User: The target is a putative Se/S carrier protein-like domain-containing protein from Bacillota, possibly just one domain of it: MLRKKSPRVVVTFHTTTAAMKTEQAAREHDVSGRLIPVPREITAGCGLAWSAPTEAEEALRALLSDIGVTAQNFHHLTI

The starting binder is a nanobody: QLQLVESGGGLVQAGGSLRLSCTASGSTHSYGWFRQGPGKEREFVAYIGGRRGYTYYADSVKGRFTISRDNAKNTLYLQMNSLKSEDTAVYYCAAFTSRSIQGAVWGKGTRVTVSS

The predicted pose of the binder on its target:
């Protein structure tokens, strides 16, 4: 199925534990996004990243702060 | 297809209050309010989750603005208190559907002008 690409914020993590903690918290708080395999153009500490619409970036940053997760990097991609 | 209609904008004096509404044509996952002031880029104001209603605010509005929702009416609200001239902007409602595989759905905006 051809998916329409859109501007995304893609957050990488130092560990898989951080990625999974982020997914759990985002689902509990209904913060937009989902886990994806890290895009091939990015080098990261683990193979999972959080992908969200760019419009949700500030909510995502607040969520990460609330749960004590330090992101490795924030990337802005159209995917 | 989801559509969003904002209302409640207008002219208000500094220190005053205003309540914005955004009615969605169907249910959604979560919402945000954004604004674009004269000559500025669009900026985040507030975000609210769906089921638990967890909220996040930009530092510039924290303590003055309150985001809320009425899921039975598919309606999002922004209560704006202690308004300042720098709050002057077009305010946009945004909705995030499902797990946000697509980008947000946007309303057309409602204008808020805060006079000194």

Where do they meet?

Model: The site centres on the target's D30–G33 loop, the helix before it, and the stretch from P53 to L63, with R3 and R8 at one edge. Nanobody numbering is sequential, not an antibody scheme. All structures and binding changes here are computed from a model's assessment of each variant's interface, not measured.

User: What do Y56H and I101K do in the first round?

Model: Y56 rests on target V31, A59, A62 and L63, while I101 touches target R3 and hydrogen-bonds through its backbone to R3 and R8. The pair is predicted to be strongly deleterious, leaving no reliable pose. Histidine may cover the hydrophobic patch poorly, or lysine may repel the arginines.

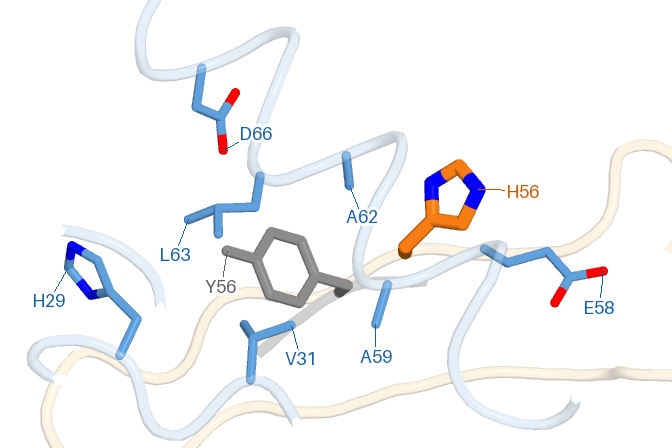
Y56H near target V31, A59, A62 and L63, with the old side chain gray, the new one orange and target residues blue. Here and below, any dashes link polar atoms that lie close in one sampled model; the description keeps to bonds found in a majority of the models.

User: What about Y47N on the starting design?

Model: Y47 lies against target V31 and A59 and hydrogen-bonds to D30 and S32. Predicted binding is far weaker, with no dependable placement. Asparagine is probably too short to bridge loop and helix as the ring does.

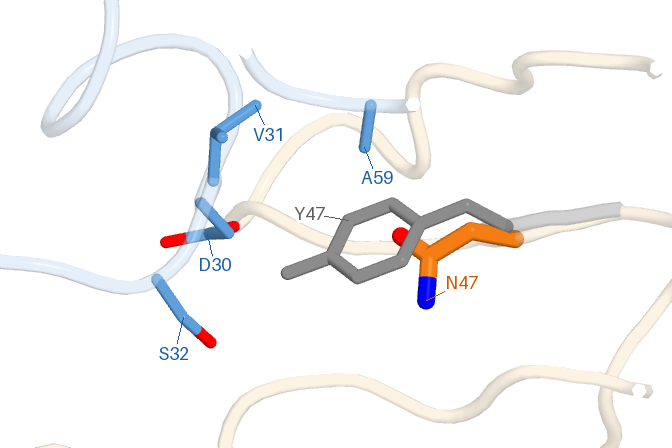
Y47N overlaid on the earlier pose, with target D30, V31, S32 and A59.

User: And G50L?

Model: G50 makes a backbone hydrogen bond to target D30. The modelled interface improves, and this becomes the running best. L50 keeps that bond, while neighbouring R51 gains packing on target D30 and a hydrogen bond to the R27 backbone. Leucine adds no contact itself, so it may help by restraining a flexible loop.

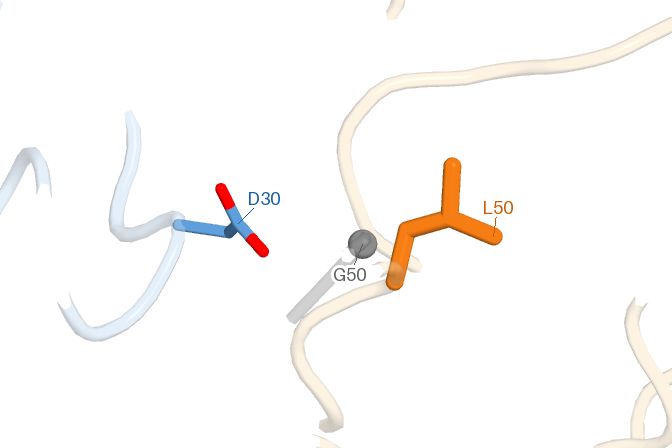
G50L beside target D30.

User: How do S30A, R52Y and S98T fare on top of that?

Model: S30 hydrogen-bonds to the backbone of target D30, R52 forms a salt bridge with target E28, and S98 grazes target S32. Together the mutations make predicted binding much weaker, and the pose is uncertain. Losing the salt bridge or the hydrogen bond could be responsible.

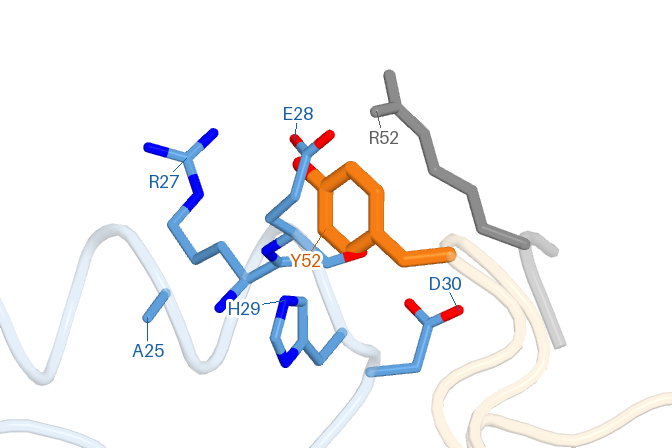
R52Y overlaid on the earlier pose, near target R27, E28 and H29.

User: What happens with H29Y and I101S?

Model: Binder H29 touches target D30 and V31. I101 now leans on target R8 and R34, its backbone bonded to R8. This pair is predicted to be beneficial and is carried forward. Y29 touches only target D30, and S101 keeps only the backbone bond. Binder R99 gains a backbone-to-backbone hydrogen bond with target G33, while S30 loses its bond to target D30. A smaller residue at 101 may let its loop settle closer, but neither mutation can be credited alone.

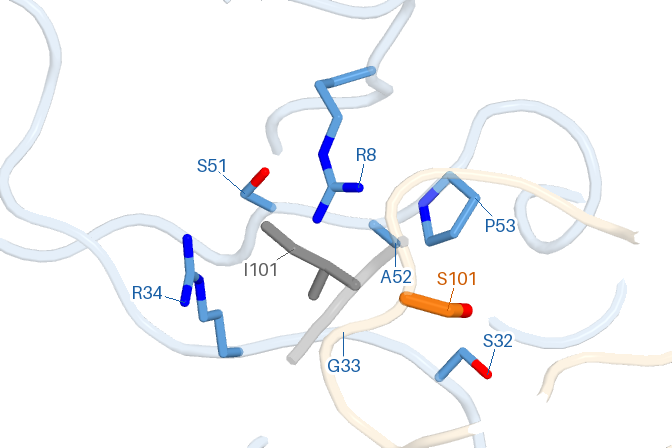
I101S with target R8, G33 and R34.

User: What about F96L with G103R?

Model: F96 sits against target S32, P53, E55 and A56, and G103 just brushes P53 and E55. The modelled interface deteriorates sharply, with no trustworthy pose. Leucine may underfill the ring's space, or arginine may crowd it.

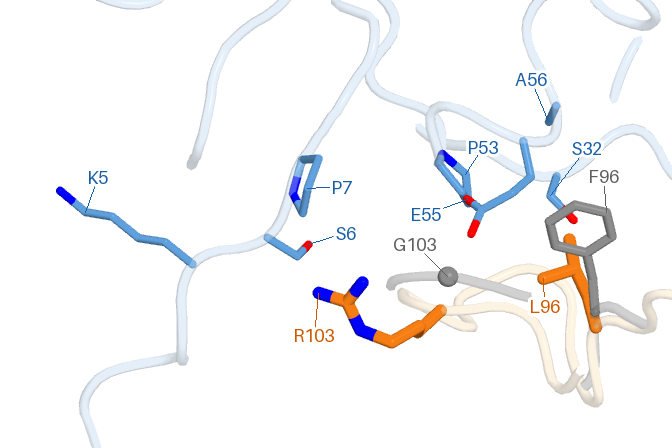
F96L and G103R overlaid on the earlier pose, with target S32, P53, E55 and A56.

User: And Y54E, F96A and R99P together?

Model: Y54 touches target H29, F96 covers the patch around target P53, and R99 bonds to target G33 while lying near the like-charged R27. The combination is predicted to be highly deleterious and gives no settled pose. Alanine removes the ring and proline removes a backbone hydrogen-bond donor, so either could contribute, as could the new charge at 54.

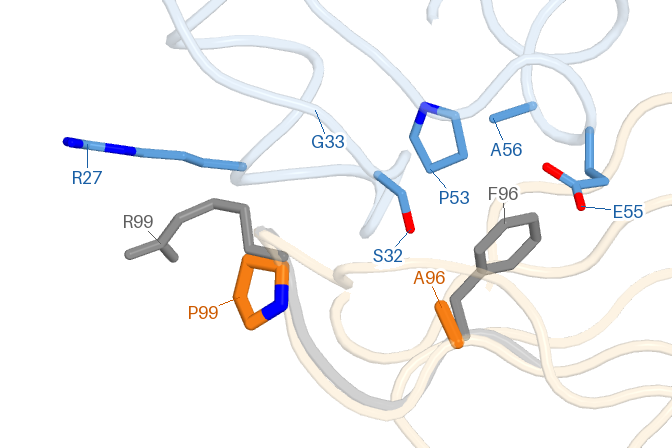
R99P and F96A overlaid on the earlier pose, with target R27, G33, P53 and E55.

User: What comes of Y31M, Y54T and T97Q?

Model: Y54 rests on target H29, whereas Y31 and T97 have no consistent target contact. Predicted binding is stronger, so all three mutations join the running best. T54 both touches and hydrogen-bonds to target H29, which loses a bond to binder Y56. Y29 now reaches target S32, and S30 regains its bond to target D30. Threonine may place its hydroxyl well for the histidine, though the other mutations could act indirectly.

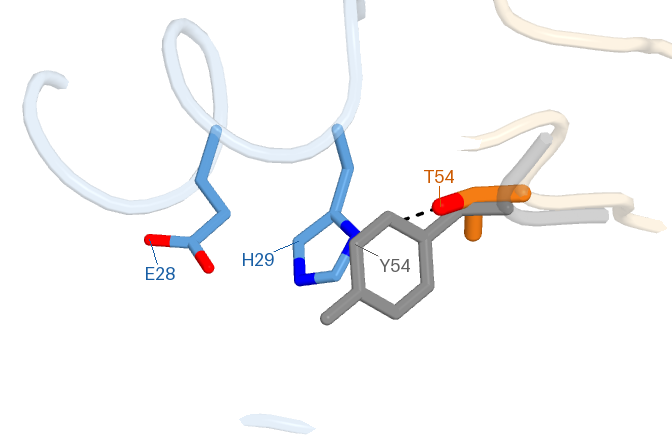
Y54T beside target E28 and H29.

User: How about S30K and Q102S?

Model: S30 bonds to the backbone of target D30. Q102 hydrogen-bonds with target R3, S6, R8 and I79. Predicted binding is far weaker, without a credible pose. Serine probably cannot span glutamine's network, and lysine may not fit at 30.

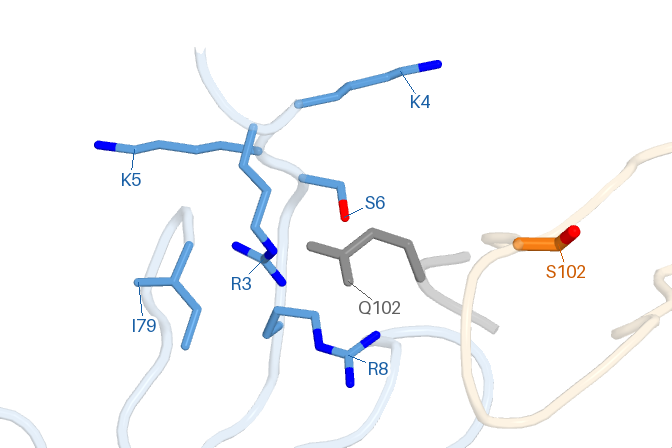
Q102S overlaid on the earlier pose, with target R3, S6, R8 and I79.

User: What does a round with L50R and F96S show?

Model: L50 bonds through its backbone to target D30, and F96 covers target S32, P53, E55 and A56. The modelled interface deteriorates greatly. R50 keeps the backbone bond, but S96 only skims target S32. Y47 trades its bond to the target's S32 backbone for those of H29 and V31, Y56 leaves target V31 and bonds to D66, and Y29 loses target S32. Removing the ring plausibly lets the binder shift, although L50R may contribute.

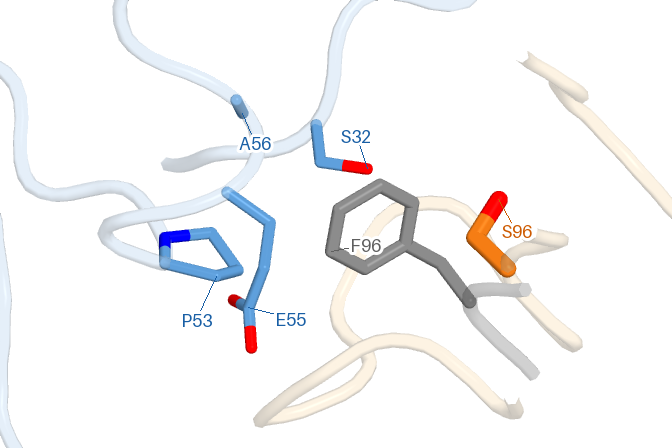
F96S with target S32, P53, E55 and A56.

User: And R52K with F96L?

Model: R52 lies against target E28 in a salt bridge, and F96 occupies the patch around target P53. These mutations are predicted to be strongly deleterious, and no reliable pose emerges. Charge and hydrophobicity are preserved, which suggests that shape matters at one or both positions.

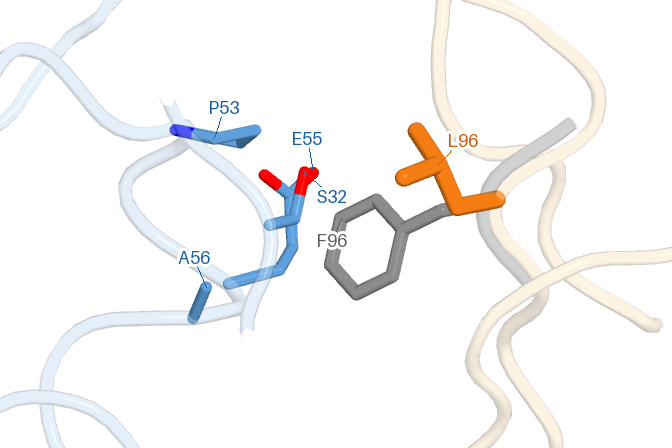
F96L overlaid on the earlier pose, with target S32, P53, E55 and A56.

User: What about Y47H, G49M and S98H?

Model: Y47 bonds to the target backbone at D30 and S32 and touches V31 and A59. G49 grazes target H29 and D30, and S98 grazes target S32. Much weaker binding is predicted, with the placement unresolved. Histidine may lack the reach needed at 47, and the other replacements may crowd the target loop.

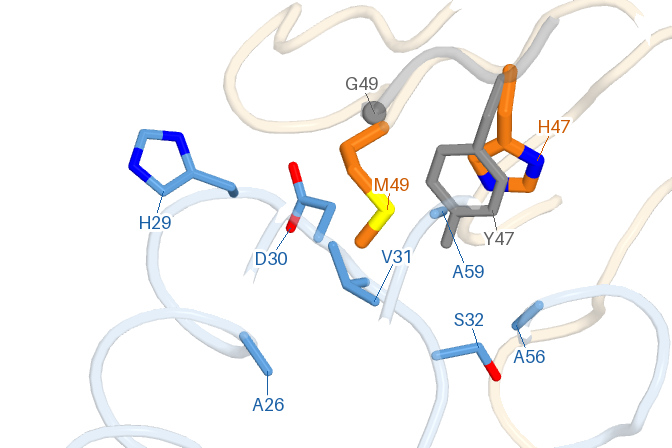
Y47H and G49M overlaid on the earlier pose, with target H29, D30, V31, S32 and A59.

User: What does G49N do alone?

Model: G49 makes only glancing contact with target H29 and D30. The modelled interface deteriorates severely, leaving no dependable pose. Those light contacts don't explain it, but the position may lack room for a side chain or need glycine's backbone flexibility.

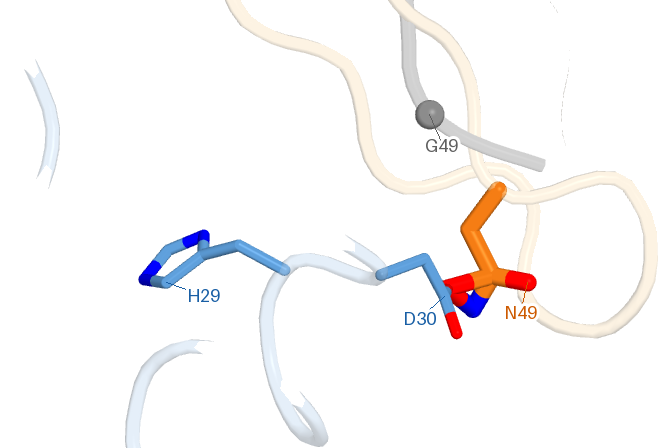
G49N beside target H29 and D30.

User: And F96R alone?

Model: F96 nestles among target S32, P53, E55 and A56. Predicted binding is far weaker, and the binder has no convincing placement. Although target E55 offers an opposite charge, this spot seems to prefer a flat, nonpolar ring.

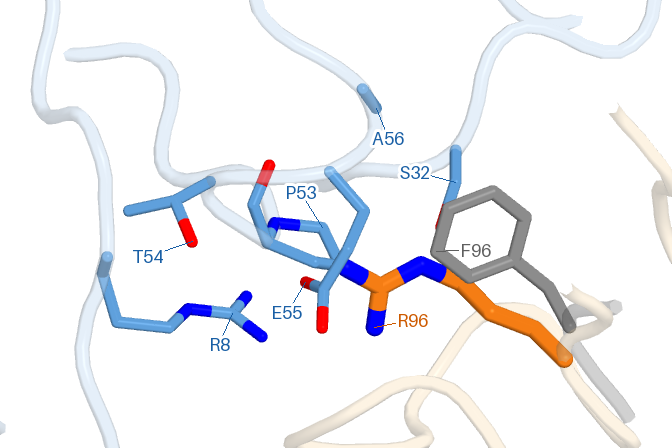
F96R overlaid on the earlier pose, with target S32, P53, E55 and A56.

User: How do G49L and R51Y fare?

Model: G49 skims target H29 and D30. R51 forms a salt bridge with target D30 and hydrogen-bonds to it and to the R27 backbone. The pair is predicted to be very deleterious, with no settled pose. Tyrosine cannot form that salt bridge, though replacing the glycine might be enough by itself.

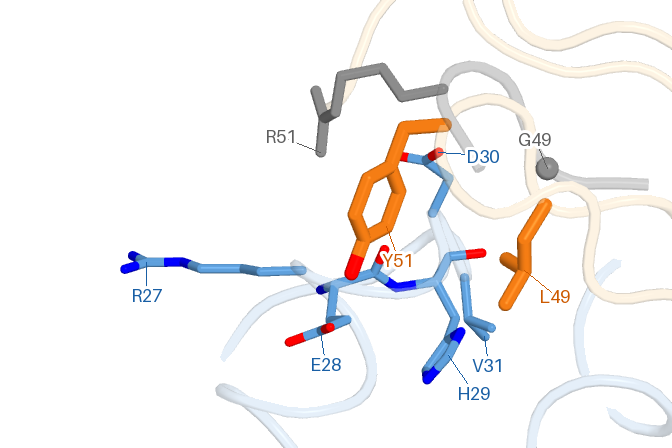
R51Y and G49L overlaid on the earlier pose, with target R27, H29 and D30.

User: What about Y29W, Y47N and G49H?

Model: Y29 touches target D30 and S32, Y47 links that loop to target A59, and G49 brushes target H29 and D30. The modelled interface deteriorates badly, and the pose is unreliable. Y47N and a replacement of G49 are each damaging alone in the predictions, so this says little about tryptophan at 29.

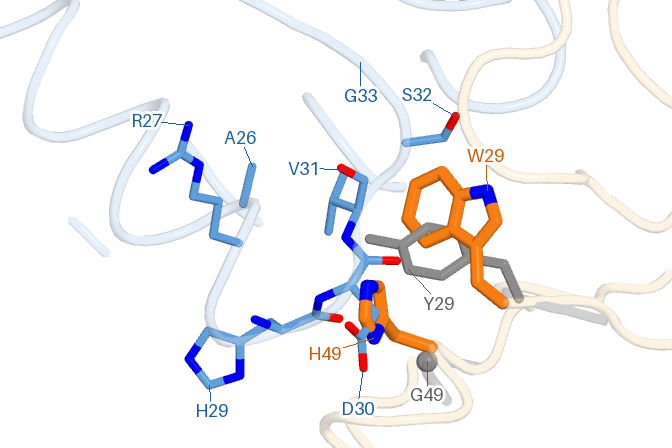
Y29W and G49H overlaid on the earlier pose, with target H29, D30 and S32.

User: And Y29R with Y56I?

Model: Y29 rests on target D30 and S32, and Y56 on target V31, A59, A62 and L63. Predicted binding is much weaker. R29 gains a salt bridge with target D30, but I56 reaches only target A59 and A62. Y47 loses its bond to target S32, and Q102 its backbone bond to target S6. The new charge pair apparently cannot offset the lost packing and bonds.

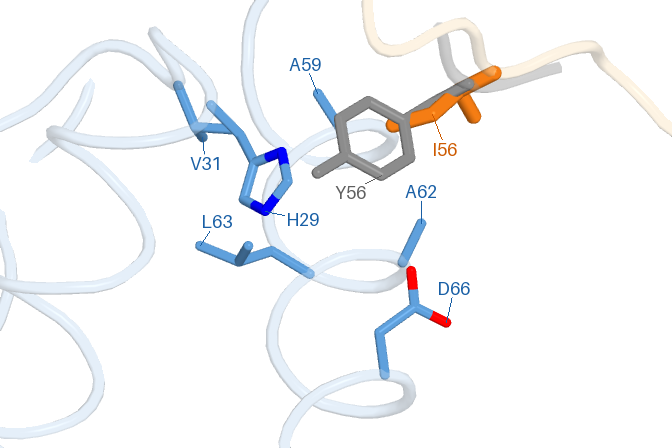
Y56I with target V31, A59, A62 and L63.

User: Which design ranks highest overall?

Model: It carries H29Y, Y31M, G50L, Y54T, T97Q and I101S, with a confidently modelled interface and far stronger predicted binding than the start: QLQLVESGGGLVQAGGSLRLSCTASGSTYSMGWFRQGPGKEREFVAYIGLRRGTTYYADSVKGRFTISRDNAKNTLYLQMNSLKSEDTAVYYCAAFQSRSSQGAVWGKGTRVTVSS

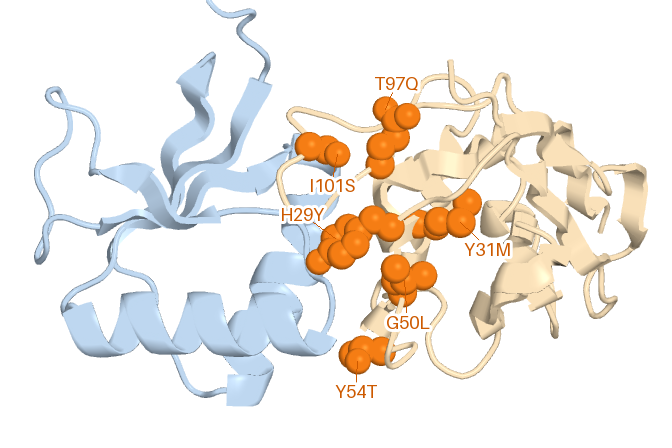
The final complex, with the target pale blue, the binder pale orange and side chains that differ from the start as orange spheres.

User: What does this target want from a binder?

Model: The predictions favor an aromatic core: Y47 bridging the target's D30–S32 loop and A59, F96 against target P53, E55 and A56, and Y56 across target V31, A59, A62 and L63. Single mutations support Y47, F96 and glycine at 49, while the evidence for Y56 comes from paired changes. Binder F34, A104 and W106 also surround target E55, and F44 meets target E58, though these positions are untested.

Around that core, the favored design has leucine at 50 and well-matched polar groups: R51 and R52 pair with target D30 and E28, the small hydroxyl residues S30 and T54 bond to target D30 and H29, and Q102 reaches the target's N-terminal segment. Those polar preferences are less certain because they rest on combined mutations. The predictions argue against shrinking the core rings, placing a charge at 96 or adding a side chain at 49.